# Substitutions in a minibinder against a Bradyrhizobium DNA glycosylase

The target is a DNA glycosylase from Bradyrhizobium, possibly just one domain of it.

Target sequence: MVQGEEQEKRVCVRHKFADHGLNPAVETIILGTFNPGHEANKAEFFYSSPRNQLWRLLPGAFGEQDLRRAQLAEKLEFLSRRRIDFVDLIFEVEVGEGRECDRPDAYIDSRVTRWQDVISELETLQSLRQVCFTRRGVDGIPNMRSRIEEIERYCGRRGLVFKRIVTPSGAYRREDKQSEWTGFFNPHDDTD

Starting binder sequence: VKEELAKMVKKVKLGDMELYLMFEYDDEGDLYANFYLSVNGNTHLLTDEQFDKVFDEYEEIIDLVEEPDEDETSEKITEILQRMAEKLSQ

The predicted pose of the binder on its target:
Amino acid sequence: MVQGEEQEKRVCVRHKFADHGLNPAVETIILGTFNPGHEANKAEFFYSSPRNQLWRLLPGAFGEQDLRRAQLAEKLEFLSRRRIDFVDLIFEVEVGEGRECDRPDAYIDSRVTRWQDVISELETLQSLRQVCFTRRGVDGIPNMRSRIEEIERYCGRRGLVFKRIVTPSGAYRREDKQSEWTGFFNPHDDTD
Amino acid sequence: VKEELAKMVKKVKLGDMELYLMFEYDDEGDLYANFYLSVNGNTHLLTDEQFDKVFDEYEEIIDLVEEPDEDETSEKITEILQRMAEKLSQ
């Protein structure tokens, strides 16, 4: 309404791995939120920040070695062999200049300019059995929550398992996190 | 309901550098161990490059923190922080 409301310069930040093509043979999709495409973000791949625990938790679910300090090729070989891939909810955000990286999901939630078309991506995956979201709580991220609920309904219609699992980003209580990740990715299930 | 340690602070000083460990909750209530470096009054969370230099010490601390918070653990954490500070000063 008032012309003076645009005081802070805003910049668009695209997902760092926006051009990542999904492996069509995958059985499991790990759904995350965002990874900013900015030079200050040195991650070589999804969840490859040295602080993130995914590359310990995910191989650990199968009793395999920690890949956090492994080269990208080793992570890709693991994903191919286990038929796992990544899709994030967000394609692009608009944030304040200087706020391009290392922002909590709650900051980003109200600043999305383009969502990834996750359902269309999942529809291309003929072997898909399950999807997980890497965060249990969604109360502080209502727009992402809405997208997650839409994706969960889609999974239900297609007969896919959908589950929100504990975030891989924090290192505290890693044994408990490992149990939850193992339970999802490698269940010892002879009746279900 | 058991209250988790959210603000346990340990710190070491090496010259004009201070390195400290803080436990902080995220917006889901998940607990994080965060390391801050203060140099000449400028404090920041460790960068990814700094974190890589002290990855092994970080791992030692994380393994210790998953155990009971006792006096012996506190002393061990301080010793590890001192090694981290020495590495970061290089």
């Amino acid at each position: 309404m008032v012309q003076g409301e645009e005081q802070e310069k805003r910049v668009c930040v695209r997902h760092k791995f926006a051009d990542h093509g999904l492996n069509p043979a995958v059985e499991t999709i790990i759904l995350g939120t965002f990874n900013p495409g900015h030079e200050a973000n040195k991650a070589e791949f999804f969840y490859s920040s040295p602080r993130n625990q995914l590359w310990r938790l995910l191989p650990g679910a199968f009793g395999e070695q920690d890949l956090r300090r492994a080269q990208l090729a080793e992570k890709l070989e693991f994903l191919s062999r286990r038929r796992i891939d990544f899709v994030d909810l967000i394609f692009e955000v608009e944030v304040g200049e200087g706020r391009e990286c290392d922002r909590p999901d709650a900051y980003i939630d109200s600043r999305v300019t383009r969502w990834q078309d996750v359902i269309s991506e999942l529809e291309t995956l003929q072997s898909l059995r399950q999807v997980c979201f890497t965060r249990r709580g969604v109360d502080g991220i209502p727009n992402m929550r809405s997208r997650i609920e839409e994706i969960e309904r889609y999974c239900g219609r297609r007969g896919l398992v959908f589950k929100r699992i504990v975030t891989p980003s924090g290192a505290y209580r890693r044994e408990d996190k490992q149990s939850e990740w193992t339970g999802f990715f490698n269940p010892h299930d002879d009746t279900d | 309901v058991k209250e988790e340690l959210a603000k346990m602070v340990k710190k070491v000083k090496l010259g004009d550098m201070e390195l400290y460990l803080m436990f902080e909750y995220d917006d889901e209530g998940d607990l994080y161990a965060n390391f801050y470096l203060s140099v000449n009054g400028n404090t920041h969370l460790l960068t990814d490059e700094q974190f890589d230099k002290v990855f092994d010490e970080y791992e030692e601390i994380i393994d210790l923190v998953e155990e009971p918070d006792e006096d012996e653990t506190s002393e061990k954490i301080t010793e590890i922080l001192q090694r981290m500070a020495e590495k970061l000063s290089q």

All structures and effects on binding described here came from computation, not from experiment.

## Helix 2 and the neighboring loop

Step 1 combined F51Y and Y58A in the binder's second helix. F51 had rested against the target's P50 and R51, while Y58 hydrogen-bonded to its Q53. The pair was predicted to favor complex formation, and the variant became the working design. Y51 kept the same partners, A58 made no lasting contact, and the binder's F55 now reached P50. Binder L5 and E66 also met target Y172, although Y32 lost its hydrogen bond to target S169. The helix may have settled differently, but neither substitution can be credited alone.

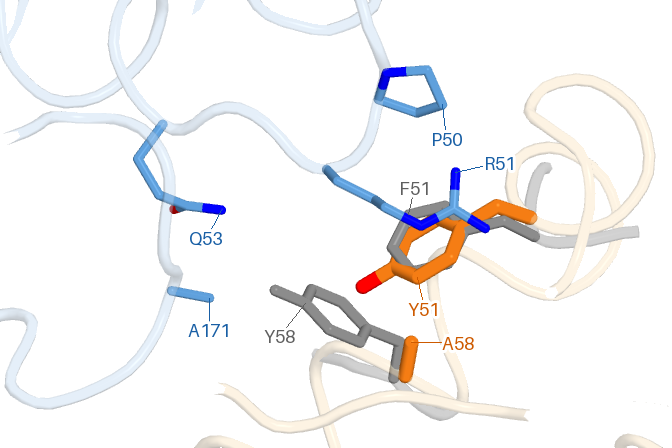
F51Y and Y58A near target P50, R51, Q53 and A171, with old side chains in gray, new ones in orange and target residues in blue. Here and below, any dashes link polar atoms that lie close in one sampled model; the description keeps to bonds found in a majority of the models.

Step 2 was E59S, replacing a glutamate that formed salt bridges with target R68 and R174. The variant was predicted to lose affinity and was dropped. Serine only grazed those arginines. It is short and uncharged, so lost electrostatic attraction is the likely explanation, and the return of the binder's Y32 hydrogen bond did not compensate.

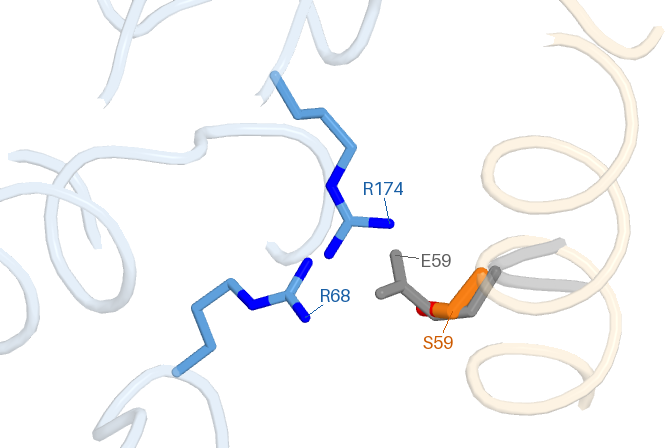
E59S with target R68 and R174.

Step 3 tried Y51L, at the tyrosine lying against target P50 and R51. The model indicated impaired binding, so Y51 stayed. Leucine touched the same residues, but farther away binder L5 let go of target Y172, and E66 of target R173. A flat aromatic ring may seat the helix against proline and arginine better than a branched side chain does.

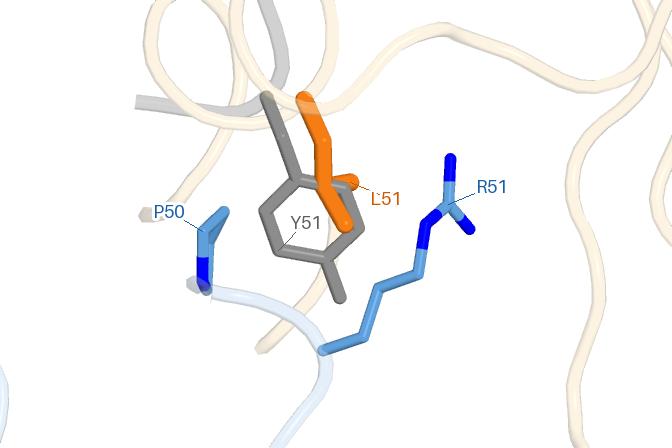
Y51L with target P50 and R51.

Step 4 paired D27F with D52A. The binder's loop residue D27 had a salt bridge to target R135 and a hydrogen bond to the A106 backbone, while D52 leaned on target P50. The computation suggested that complex formation was about unaffected, and neither substitution was kept. F27 lay against target R135 and T167, A52 hardly reached P50, and binder E28 lost its own salt bridge to R135. New packing may have offset the lost polar interactions.

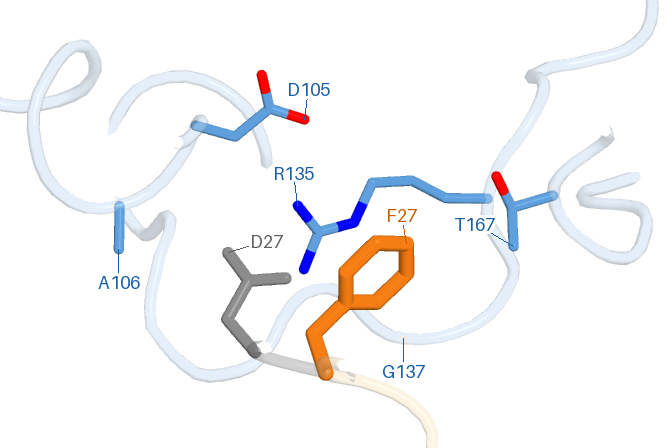
D27F with target A106, R135 and T167.

Step 5 was E59D, shortening the acid that paired with target R68 and R174. This variant was predicted to gain affinity and became the working design. Aspartate kept those salt bridges and added one to target R56, despite sitting near the like charge of target D66. The shorter, less flexible side chain probably placed its carboxylate more centrally among the arginines.

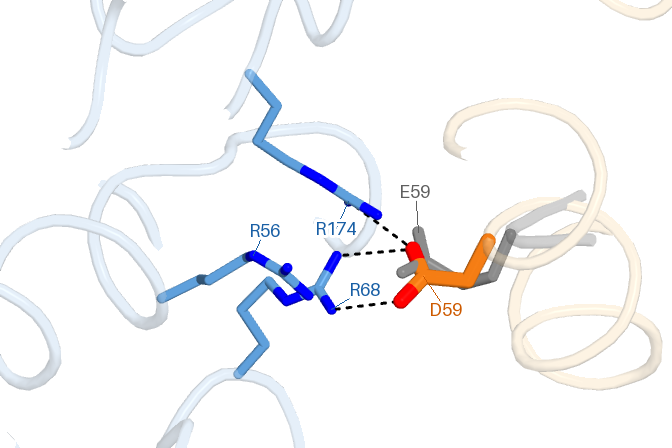
E59D with target R56, R68 and R174.

## Position 55 and the surrounding sheet and helices

Step 6 combined L31I and F55L. L31, on a binder strand, had touched target Y172, and F55 in helix 2 lay across target P50, R68 and R69. Modelled binding was impaired, and the pair was discarded. I31 still met Y172, whereas L55 retained the arginines but lost P50. That gap was a plausible cause, although this step could not separate the substitutions.

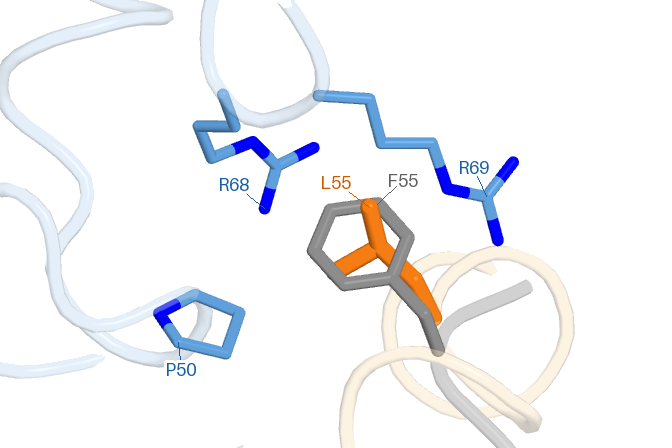
F55L from step 6, with target P50, R68 and R69.

Step 7 made F55L alone, again removing the ring that spanned target P50, R68 and R69. It was predicted to disfavor complex formation, so F55 remained. Leucine again missed P50, and new hydrogen bonds from binder D48 to target S49 and from the D52 backbone to target R69 did not make up for it. F55L was thus enough to cause a loss, probably because leucine covers less of this patch.

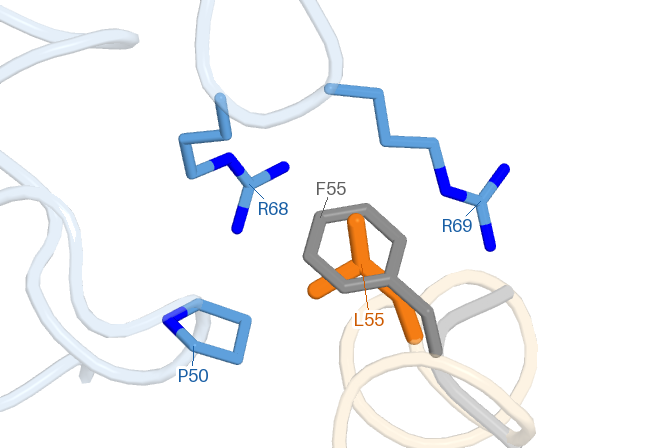
F55L from step 7, with target P50, R68 and R69.

Step 8 tried F55W, putting a larger ring where phenylalanine met target P50, R68 and R69. The variant kept about the same predicted affinity and was not adopted. Tryptophan preserved that packing and hydrogen-bonded to the P50 backbone, while binder D52 gained a salt bridge to R69. The site seemed to accommodate a bigger aromatic, though the contacts do not explain why the extra bonds brought no gain.

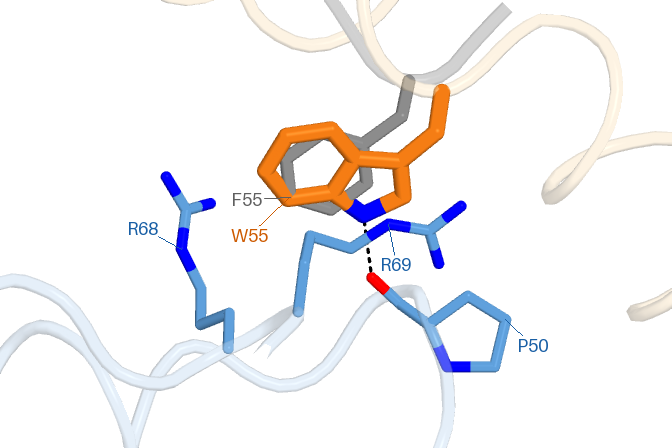
F55W with target P50, R68 and R69.

Step 9 was N42E, at a strand 4 position with no persistent target contact. The model showed essentially unaltered binding, and N42 stayed. Glutamate found no partner either. Even against an arginine-rich surface, an added negative charge apparently does little from this far away.

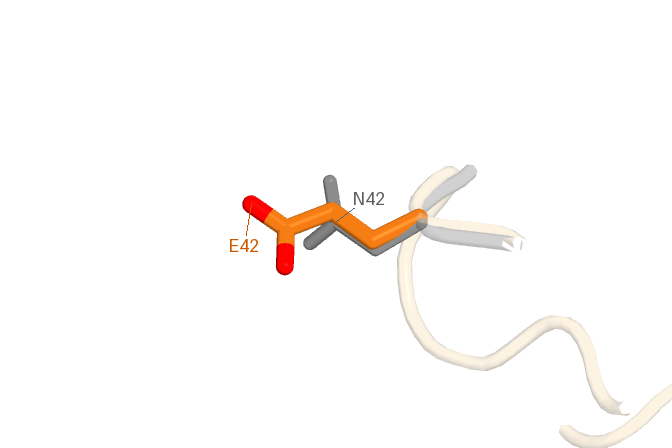
N42E, with no target residue close enough to draw.

Step 10 joined F55L to V65I. F55 had covered target P50, R68 and R69, while V65, farther along helix 2, had no regular partner on the target. The combination was expected to disfavor complex formation and was set aside. I65 stayed clear of the target and L55 once more lost P50, so the leucine was probably responsible, as in step 7.

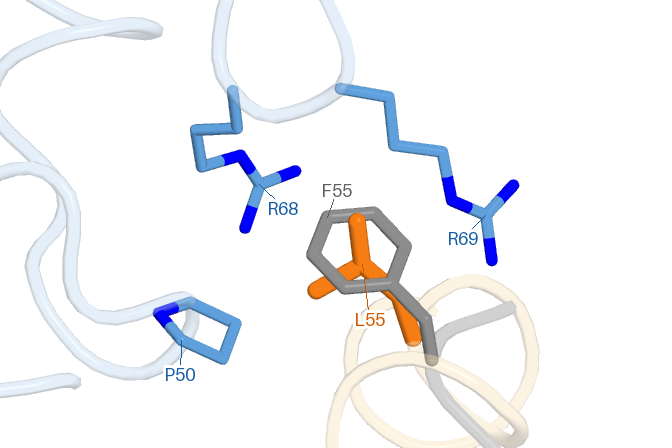
F55L from step 10, with target P50, R68 and R69.

## The surface around target A171, Y172 and R174

Step 11 combined I62Y and L81V. I62 in helix 2 had nestled against target A171 and R174, whereas L81 in helix 3 lay outside the interface. The variant lost affinity in the prediction and was not kept. Y62 had the same partners as isoleucine and V81 had none, so the contacts offer no explanation. The ring may have fitted poorly, or the smaller valine may have loosened the binder's own packing.

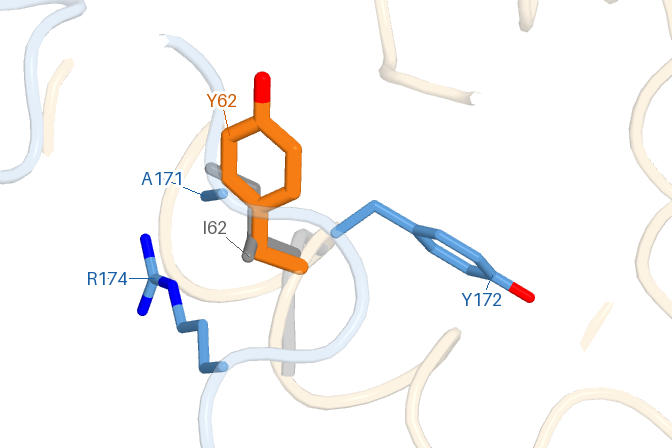
I62Y with target A171, Y172 and R174.

Step 12 brought together F55L and I62F, altering the residues that touched target P50, R68 and R69, and target A171 and R174, respectively. The model pointed to impaired binding, and the working design stood. F62 kept its neighbors and binder D52 gained bonds to R69, but L55 lacked the P50 contact. Since F55L was unfavorable alone, this said little about F62 itself.

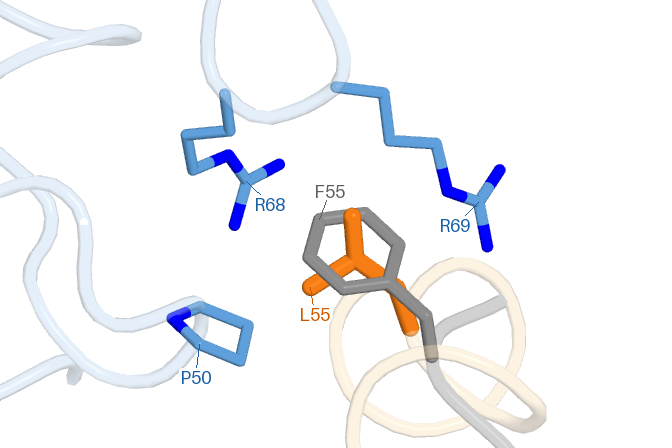
F55L from step 12, with target P50, R68 and R69.

Step 13 was K2A, trimming a helix 1 lysine that lay against target Y172. Complex formation was predicted to be about unaffected, and the substitution was not carried forward. Alanine scarcely reached Y172. The lysine's contact probably mattered little, perhaps because binder L5 and L31 also covered that tyrosine.

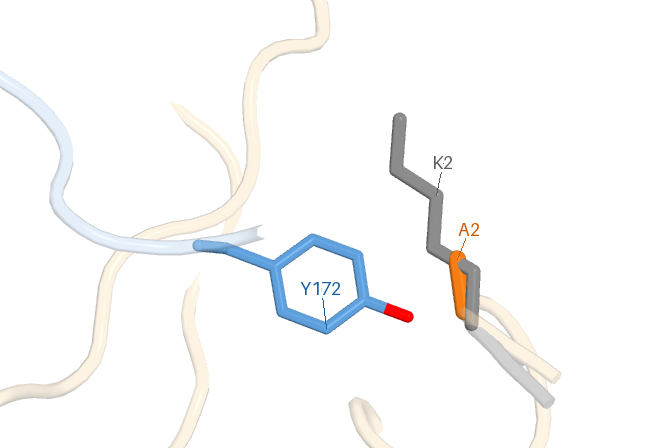
K2A with target Y172.

## The target's arginines and the residues facing them

Step 14 paired E28L with D59Y. The binder's E28 had a salt bridge to target R135 and a hydrogen bond to the G137 backbone, while D59 paired with target R56, R68 and R174. The variant's predicted affinity fell sharply, and it was discarded. L28 merely rested against target R135 and G140. Y59 hydrogen-bonded to the backbone of target P50 and R51 and lay against Q53 and R68. Binder D27 and D30 also lost their salt bridges. Giving up charge pairing in separate regions probably explains the drop, though each substitution's share is unknown.

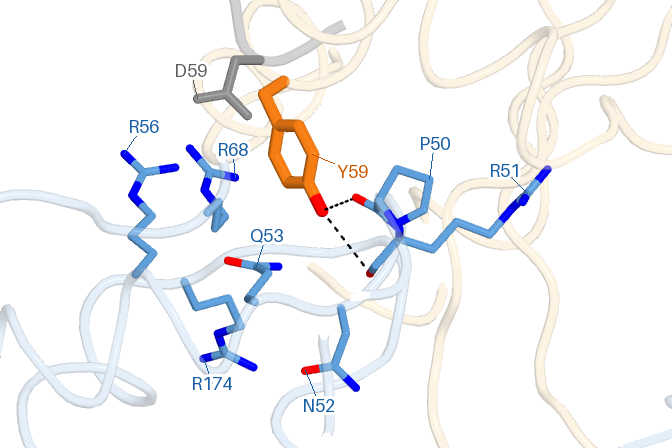
D59Y with target P50, R51, Q53, R56, R68 and R174.

Step 15 tried Y51E, placing an acid where the ring met target P50 and R51. Computed binding was impaired, so tyrosine was retained. Glutamate touched both residues but made no salt bridge with R51. Binder K2 and L5 came away from target Y172, and D30 lost its salt bridge to target K177. As with leucine, the missing aromatic surface may have changed how the whole binder sat.

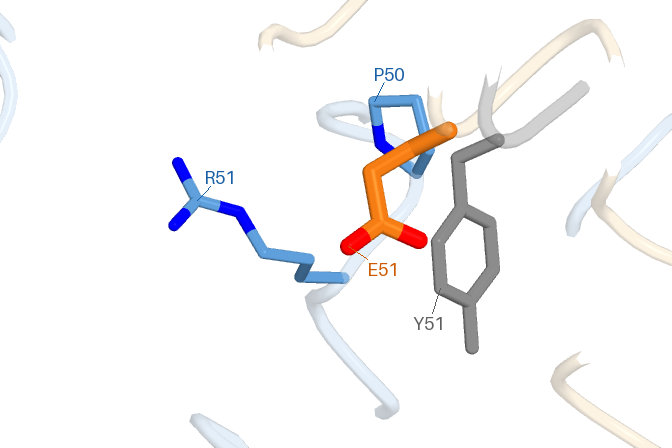
Y51E with target P50 and R51.

Step 16 combined Y51D and F55Y. Both original rings had touched target P50, with Y51 also meeting R51 and F55 meeting R68 and R69. The pair was predicted to disfavor complex formation strongly and was dropped. D51 did form a salt bridge with R51, but binder D48 lost its own, and the L46 backbone lost its hydrogen bond to that arginine. Y55 hydrogen-bonded to R68 but left P50. The new acid may simply have displaced better interactions, although neither substitution was tested alone.

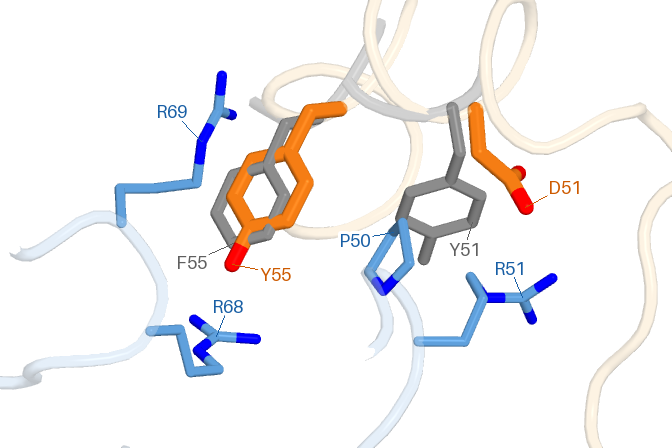
Y51D and F55Y with target P50, R51, R68 and R69.

Step 17 was D59Q, removing the charge that engaged target R56, R68 and R174. The variant showed a large loss of predicted affinity, and D59 stayed. Glutamine managed only a hydrogen bond to R68. Together with the serine and tyrosine variants, this suggests that the arginine cluster needs a negative charge, for which hydrogen bonding is a poor substitute.

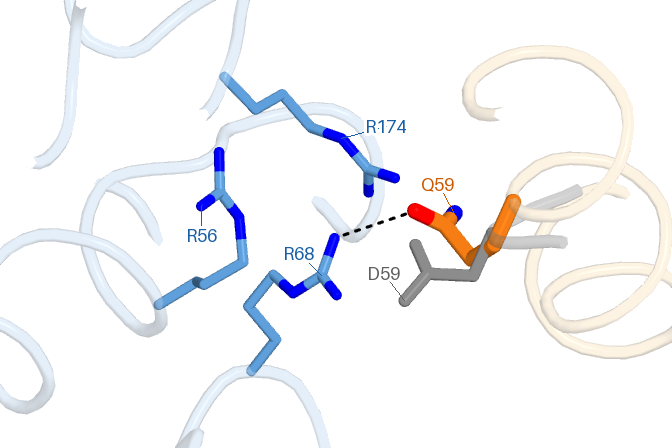
D59Q with target R56, R68 and R174.

Step 18 combined K2Y and L46Y. K2 had touched target Y172, and the loop residue L46 hydrogen-bonded to target R51 through its backbone. The model reported impaired binding, and neither was kept. Y46 preserved the backbone bond, while Y2 made no lasting contact. Because K2A had been tolerated, that lost contact seems an insufficient reason. Either ring may have been awkward to accommodate, but the contacts do not settle it.

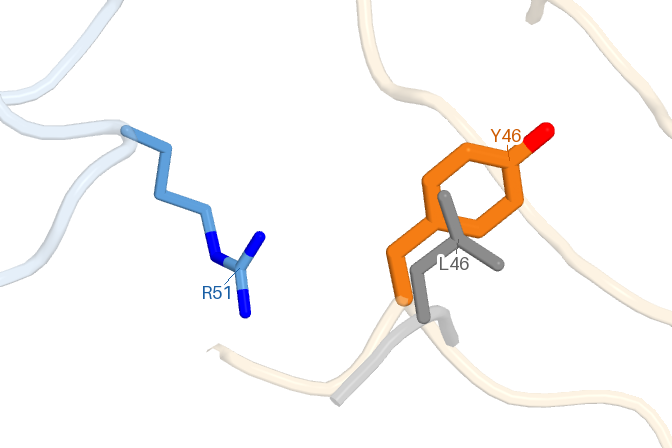
L46Y with target R51.

## What this target wants from a binder

The best design came from step 5 and carried F51Y, Y58A and E59D. It was predicted to bind better than the starting binder, with a confidently modelled interface.

Final binder sequence: VKEELAKMVKKVKLGDMELYLMFEYDDEGDLYANFYLSVNGNTHLLTDEQYDKVFDEADEIIDLVEEPDEDETSEKITEILQRMAEKLSQ

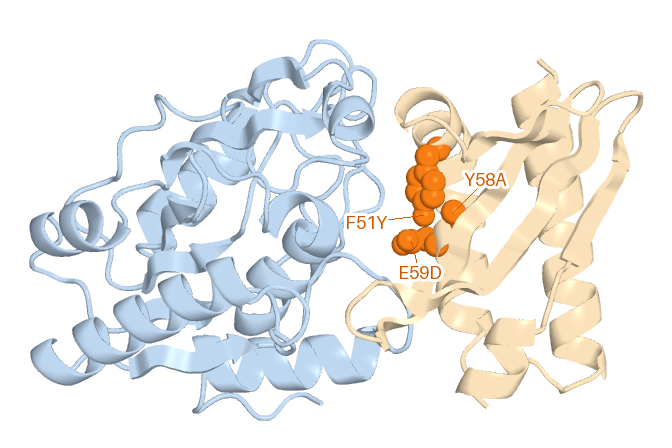
The final complex, with the target in pale blue, the binder in pale orange and side chains that differ from the start as orange spheres.

The predictions favor a binder whose second helix presents acids and aromatic rings to the target's arginine-rich surface. The clearest preference is for a negative charge at binder position 59, ideally aspartate, facing target R56, R68 and R174. They also favor aromatics beside target P50: tyrosine at 51, and phenylalanine or tryptophan at 55.

Around that core, the modelled interface uses binder D48, D56 and D63 to pair with target R51, R69 and R174, respectively. Binder D27 and E28 engage target R135, D30 meets K177, and L5, L31 and I62 provide hydrophobic contact around target A171 and Y172. These positions were either untested or changed only in combination, so their requirements are less certain. Binder positions 2 and 42 tolerated the single substitutions tried.

The predictions argue against neutral residues at 59, leucine at 51 or 55, and an acid in place of the ring at 51, even though an arginine lies next to it.